Mutating a nanobody against a DUF433 protein

The target is a DUF433 domain-containing protein from Bryobacterales: MASEHVEQREGVYYLPGTRVSLDSIVYAFREGCSPESIREDFEGLTLARVYGAIAFYLDHQADIDAYLAQRKERWAELERQGTSASPDLQARLERARGSVPFPR

The starting binder is a nanobody: QVQLQESGGGLVQPGGSLRLSCAASGFTFLLHDMSWVRQAPEKGLEWVSTILNFEGSTYYKDSVKGRFTVSRDNAKNTLYLQMNSLKPEDAAQYYCAREDMTKPSYTDIDFDLRGQGTQVTVSS

A model of the two together, with the target as the first chain:
């Protein structure tokens, strides 16, 4: 499923060039958060990108709803096993210690 | 007004336990991955633990895995760190931090908000 509004890494859809998952946008949208409210929580995003992600979801709703359900089950399984759900994120977090300036 | 406020630090003996809390306000807490970081006098900032939004997957520095448990209560906008079996090397100022999720996964982790911290002291 190709789109300018999402990219897939390690089986997860993200807003391109970010760690903001499509999951986050969809769950916030379902909770009644406006695109404007979502954008205010993510200083580095444009409003167009938030609206684009929501539009993508609405155009592919059945597929994305299934994807979200499968993701929940996969993460619950990995947690029960004590396994890192994202080896790449684990490695980045380990590298962050002592080398990344703390924002003020 | 966007804020993080840590609490729960204190003085404990080796092997003791503490539970840190971090109250979040002024932003939609449930949308954000949240981390605990710490700073000891002889070290720079050190990542300790992360909990992701919604699904709540957790990540730990190897030296604390099995001893520390990160959790969140989205209804109370609160992040927690349960610290058990504390060691002298765990003594530090502990900060909760909000991750800047707009940065690419291949770049350095960046935090766009932190609190003032809470001190954990482990005395023999």
């Amino acid at each position: 499923m190709a789109s300018e509004h999402v990219e897939q890494r390690e089986g997860v859809y993200y807003l391109p060039g970010t760690r903001v998952s499509l999951d986050s946008i969809v769950y916030a949208f379902r909770e009644g958060c406006s695109p404007e409210s979502i954008r205010e929580d993510f200083e580095g995003l444009t409003l167009a990108r938030v609206y684009g992600a929501i539009a993508f979801y609405l155009d592919h709703q059945a597929d994305i709803d299934a994807y979200l359900a499968q993701r929940k089950e996969r993460w619950a399984e990995l947690e029960r096993q004590g396994t890192s759900a994202s080896p790449d994120l684990q490695a980045r977090l380990e590298r962050a210690r002592g080398s990344v300036p703390f924002p003020r | 007004q966007v804020q993080l406020q840590e609490s729960g630090g204190g003085l404990v003996q080796p092997g003791g336990s503490l539970r840190l809390s971090c109250a979040a306000s002024g932003f939609t807490f449930l949308l954000h991955d949240m981390s605990w970081v710490r700073q000891a006098p002889e070290k720079g900032l050190e990542w300790v633990s992360t909990i992701l939004n919604f699904e709540g997957s957790t990540y730990y520095k190897d030296s604390v895995k099995g001893r520390f448990t990160v959790s969140r209560d989205n209804a109370k906008n609160t992040l927690y760190l349960q610290m058990n079996s504390l060691k002298p090397e765990d003594a530090a100022q502990y900060y909760c931090a909000r991750e800047d999720m707009t940065k690419p996964s291949y770049t350095d982790i960046d935090f766009d908000l932190r609190g003032q911290g809470t001190q954990v002291t482990v005395s023999s």

The site includes a target loop around R19, a helical patch running from S24 to D41 beside F42, and a stretch from S84 to F102. Numbering is sequential along each chain, with no antibody scheme. All structures and binding outcomes here are predictions, with no measured affinities behind them.

Q: Binder A97, at the base of CDR3, has no steady target contact. What does A97F do?

A: It scores level with the starting design, which remains the incumbent, or best so far. The ring rests on target P103, apparently adding little.

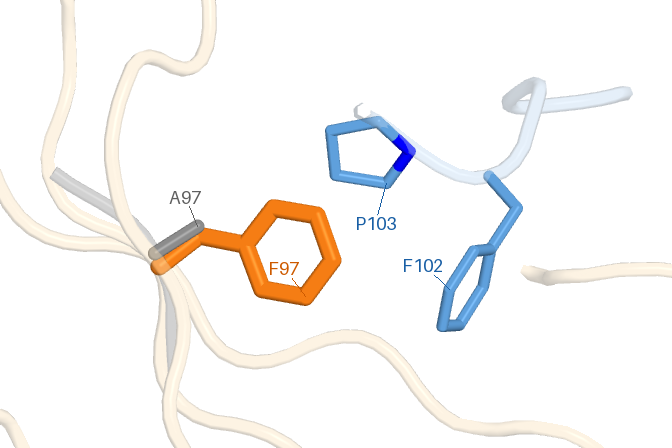
A97F near target F102 and P103, with the old side chain gray, the new one orange and target residues blue. Each close-up shows one of several predicted models, with close polar atoms joined by dashes; a bond that most other predictions lack is treated as absent in the text.

Q: In CDR3, M101 pairs its backbone with target R19 and V20 and packs against both and F42, while binder L113 grazes target P103. How does M101W with L113F fare?

A: The candidate scores far below the incumbent. No reliable pose emerges. Tryptophan may be too bulky here, but either mutation could be responsible.

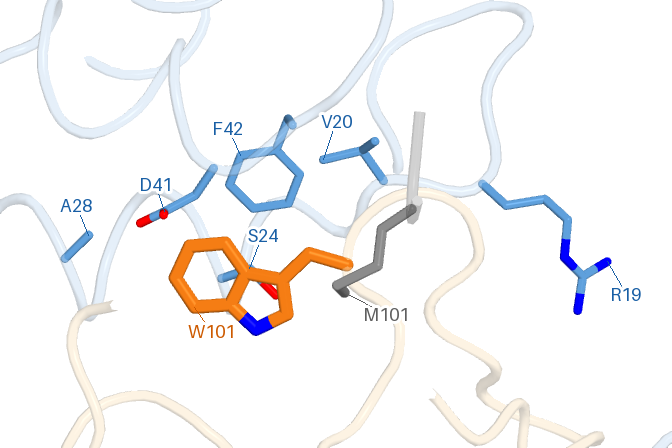
M101W with target R19, V20 and F42.

Q: Binder E99 in CDR3 forms a salt bridge with target R19. What follows from E99Q?

A: Predicted affinity holds steady, and the incumbent stays. Neutral glutamine only brushes R19, so the bridge seems dispensable, or offset by new packing elsewhere.

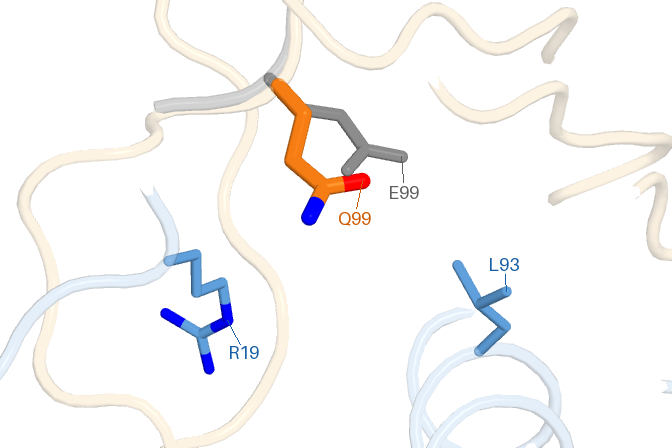
E99Q with target R19 and L93.

Q: Binder E55 in CDR2 sits near target D23, another negative charge. What about E55N?

A: The candidate roughly ties and is not kept. Asparagine removes the charge pairing and meets target W75, but binder F54 leaves target S24, perhaps cancelling any benefit.

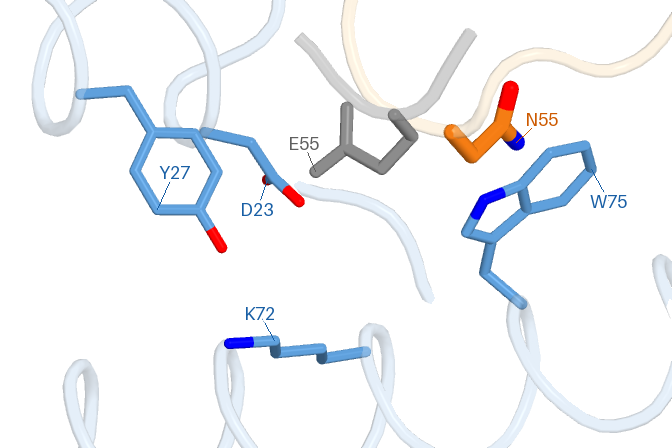
E55N with target D23, Y27 and W75.

Q: Binder S57 in CDR2 lightly touches target W75 and A85. How does S57Y compare?

A: It scores about the same, leaving the incumbent in place. Tyrosine packs against both, while binder Y59 loses its hold on target S86, possibly an even trade.

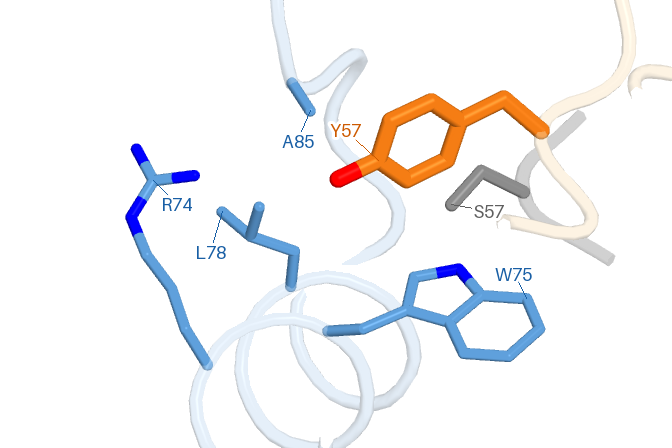
S57Y with target W75, L78 and A85.

Q: Binder Y59 in CDR2 lies against target S86, L89, Q90 and L93 and hydrogen-bonds to the S86 backbone. D110 in CDR3 has no steady partner. What do Y59R and D110R do together?

A: Predicted affinity falls. The pose is too uncertain to interpret, and this pair alone cannot separate the two effects.

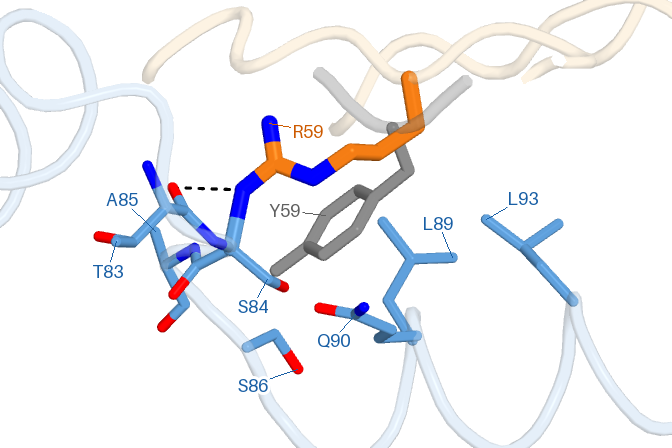
Y59R with target S86, L89, Q90 and L93.

Q: Binder P104 in CDR3 skims target G17, T18, R19 and R92. What does P104E do?

A: It scores above the incumbent and replaces it. The pose shifts, and glutamate packs against target R9, G17 and T18, forming a salt bridge with R9. These gains probably outweigh repulsion from nearby target E7.

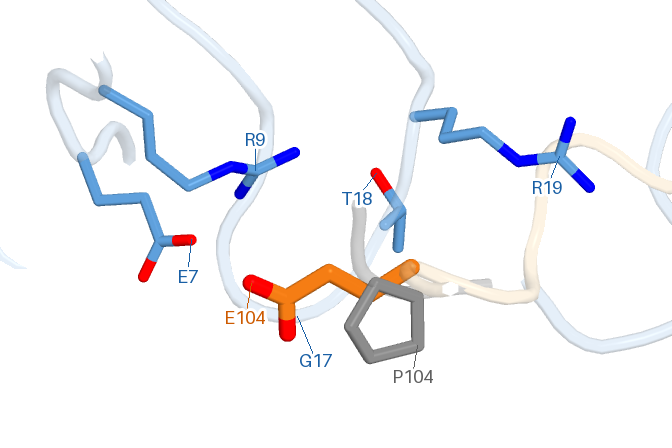
P104E with target E7, R9, G17 and T18.

Q: Binder Y106 in CDR3 now contacts target R19, L89, L93 and R97, and its backbone hydrogen-bonds to R97. How does Y106V fare?

A: It is expected to be a much weaker binder. Valine touches target R19, L89 and R92 but loses L93 and R97, suggesting that it cannot span the surface the ring covers.

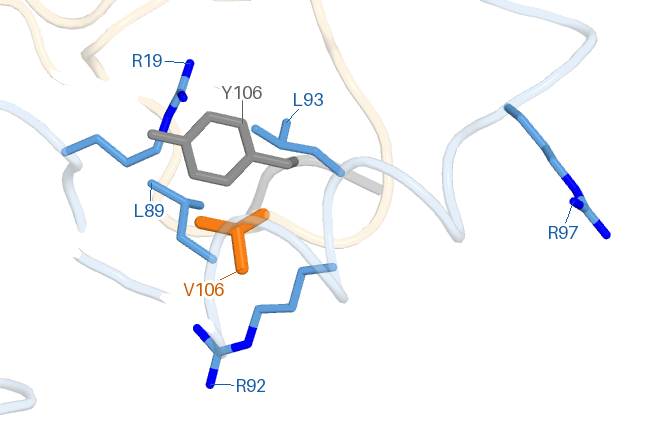
Y106V with target R19, L89, L93 and R97.

Q: Binder S57 rests on target W75, and binder E104 bridges to target R9. What comes of S57T with E104P?

A: Predicted affinity falls sharply. The pose shifts, threonine hydrogen-bonds to W75, and proline only grazes target G17 and T18. Losing the salt bridge probably matters, given the earlier P104E result, though S57T may contribute.

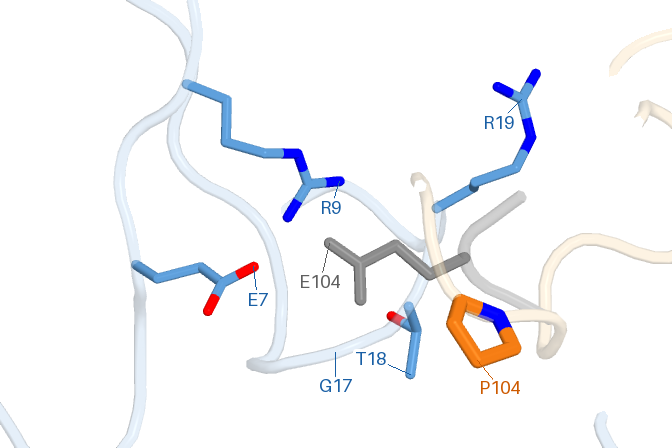
E104P with target R9, G17 and T18.

Q: Binder Y59 and Y106 both cover target L89 and L93, and hydrogen-bond to target S86 and R97 respectively. What about Y59L with Y106V?

A: The candidate scores far below the incumbent. Both replacements retain some packing, but both hydrogen bonds disappear. Y106V alone is already costly, so the effect of Y59L is unclear.

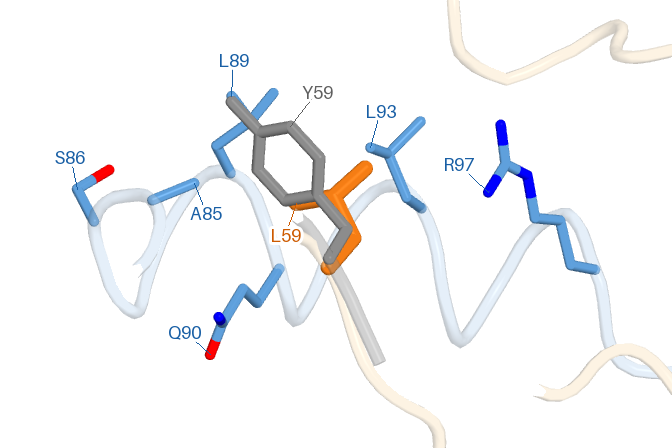
Y59L with target A85, S86, L89 and L93.

Q: In CDR1, T28 hydrogen-bonds to target D41, and L31 nestles among target S24, A28, I38, D41 and F42. How does T28R with L31F compare?

A: Predicted affinity rises, and both mutations join P104E in the incumbent. Arginine forms a salt bridge with target D41, hydrogen-bonds to S37 and touches C33. Phenylalanine keeps target S24, A28 and F42. The polar contacts look useful, but this candidate cannot assign credit.

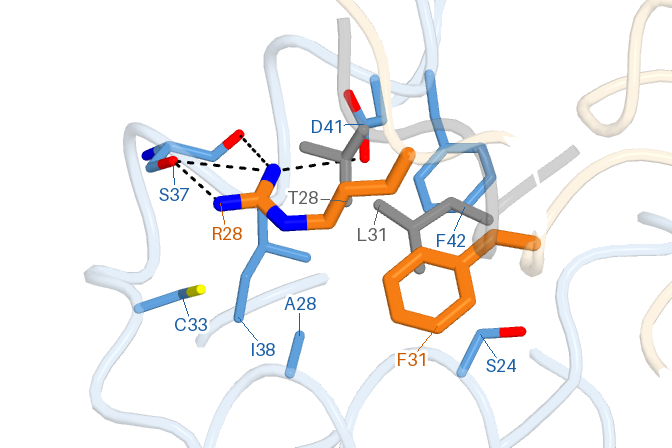
T28R and L31F with target S24, S37, D41 and F42.

Q: Binder Y106 still lies against target R19, L89 and L93, its backbone bonded to R97. What does Y106T do?

A: It scores below the incumbent. The pose shifts, leaving threonine just brushing target R92. Like valine, it is probably too short to replace the ring.

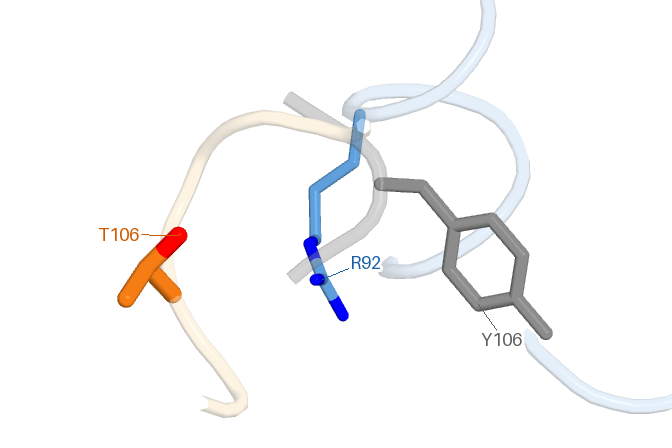
Y106T near target R92, with the old binder laid onto the new pose.

Q: Binder Y59 covers target A85, S86, L89, Q90 and L93 and bonds to the S86 backbone. What does Y59R do alone?

A: The candidate is expected to be a weaker binder. Arginine retains only L93, and binder Y60 loses its backbone bond to target Q90. A flexible, charged chain probably suits this partly nonpolar surface less than a flat ring does.

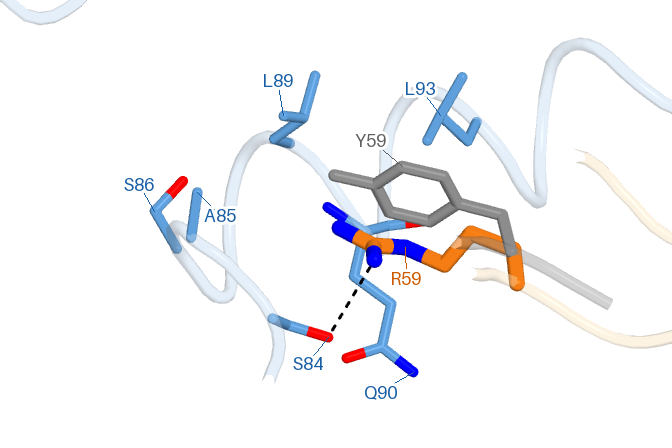
Y59R with target A85, S86, L89, Q90 and L93.

Q: Binder T50 in CDR2 hydrogen-bonds to target R97. What follows from T50Q?

A: Predicted affinity falls steeply. Glutamine loses that bond and only skims target R19, L89 and L93. Its longer chain may put the polar group out of position.

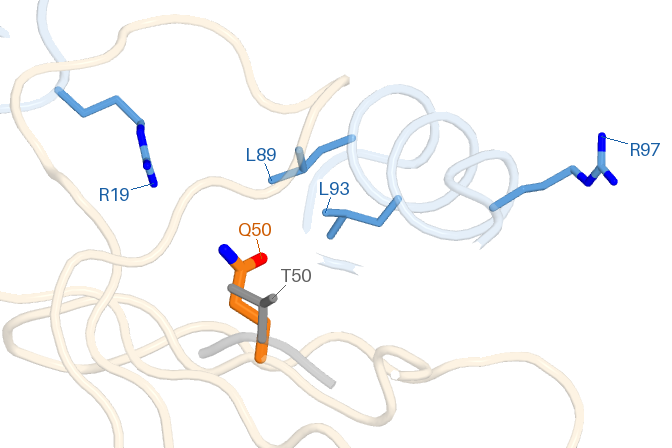
T50Q with target R19, L89, L93 and R97.

Q: Binder Y106 touches positively charged target R19 as well as L89 and L93. How does Y106D fare?

A: It scores below the incumbent. In a shifted pose, aspartate makes no salt bridge and scarcely reaches target R92. Broad packing seems to matter more here than complementary charge.

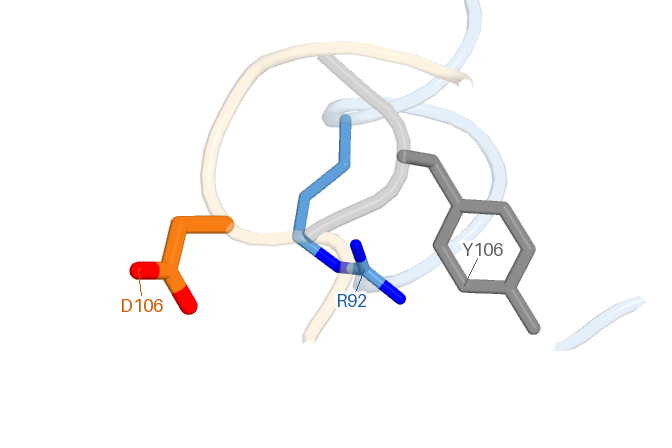
Y106D near target R92, with the old binder laid onto the new pose.

Q: Binder F31 sits against target S24, A28 and F42. What does the reversion F31L do?

A: It is expected to be a stronger binder and becomes the incumbent. Leucine contacts target S24, D41 and F42, and binder L30 gains target Y27, so the smaller residue may fit better. This also identifies T28R as the helpful half of the earlier pair.

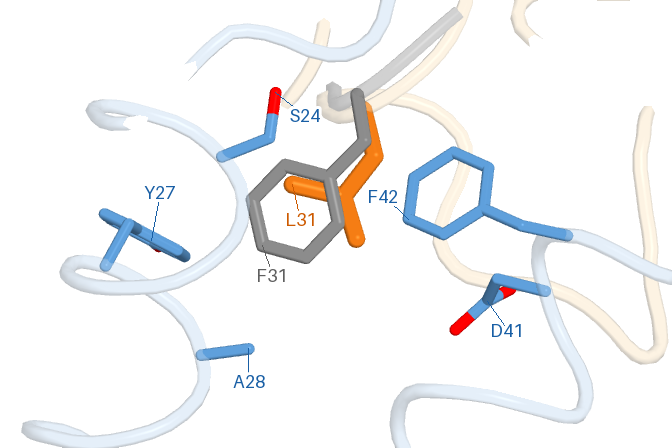
F31L with target S24, Y27, D41 and F42.

Q: Binder S105 in CDR3 makes only glancing contact with target R19. What about S105D?

A: Predicted affinity is essentially unchanged, and the incumbent stays. Aspartate also just grazes R19, apparently too loosely for its charge to help.

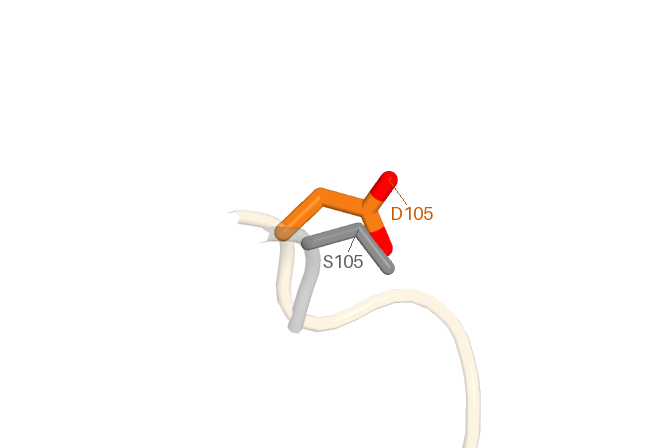
S105D, with no target residue close enough to draw.

Q: Binder L52 in CDR2 leans on target L89. How does L52N compare?

A: It scores far below the incumbent. Asparagine finds no steady partner, and binder D33 loses its salt bridge to target R19. A polar amide is probably a poor substitute for leucine against leucine.

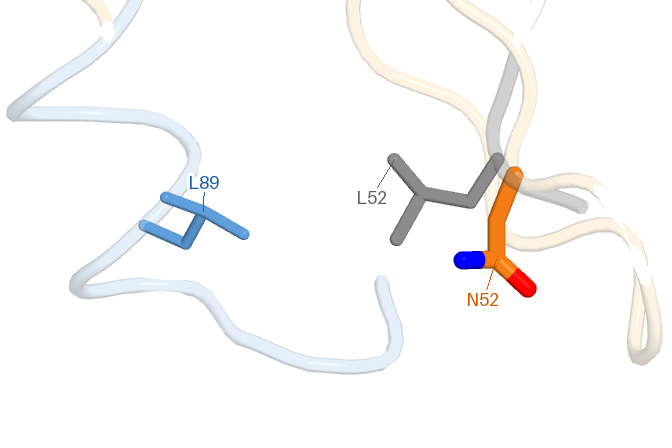
L52N with target L89.

The best design carries T28R and P104E and scores far above the start, with a confidently predicted interface: QVQLQESGGGLVQPGGSLRLSCAASGFRFLLHDMSWVRQAPEKGLEWVSTILNFEGSTYYKDSVKGRFTVSRDNAKNTLYLQMNSLKPEDAAQYYCAREDMTKESYTDIDFDLRGQGTQVTVSS

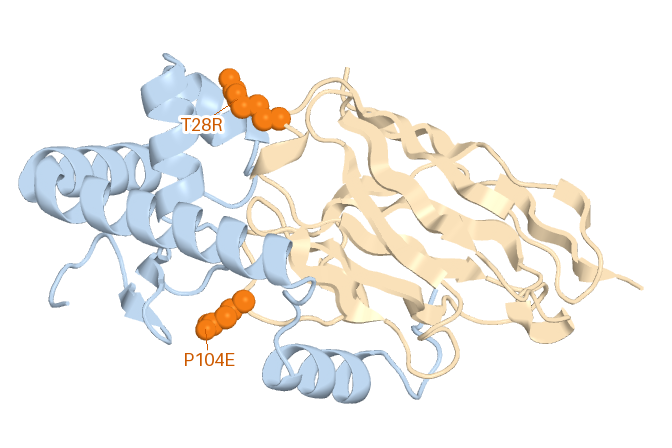
The final complex, with the target pale blue, the binder pale orange and the T28R and P104E side chains as orange spheres.

The predictions favor long, charged binder side chains at two places: arginine at 28, facing target D41 and S37, and glutamate at 104, facing target R9. Against target L89 and L93, they favor keeping the binder's tyrosines at 59 and 106 and leucine at 52, with a short threonine at 50 bonding to target R97. Around target F42, leucine is preferred to phenylalanine at binder 31, and binder M101 packs there while pairing its backbone with the target's R19 loop.

The predictions argue against small residues at binder 106, arginine at 59, glutamine at 50 and asparagine at 52. Enlarging 101 and 113 together is also disfavored. Extra rings at binder 57 or 97, and the charge changes tried at 55, 99 and 105, bring no clear predicted gain.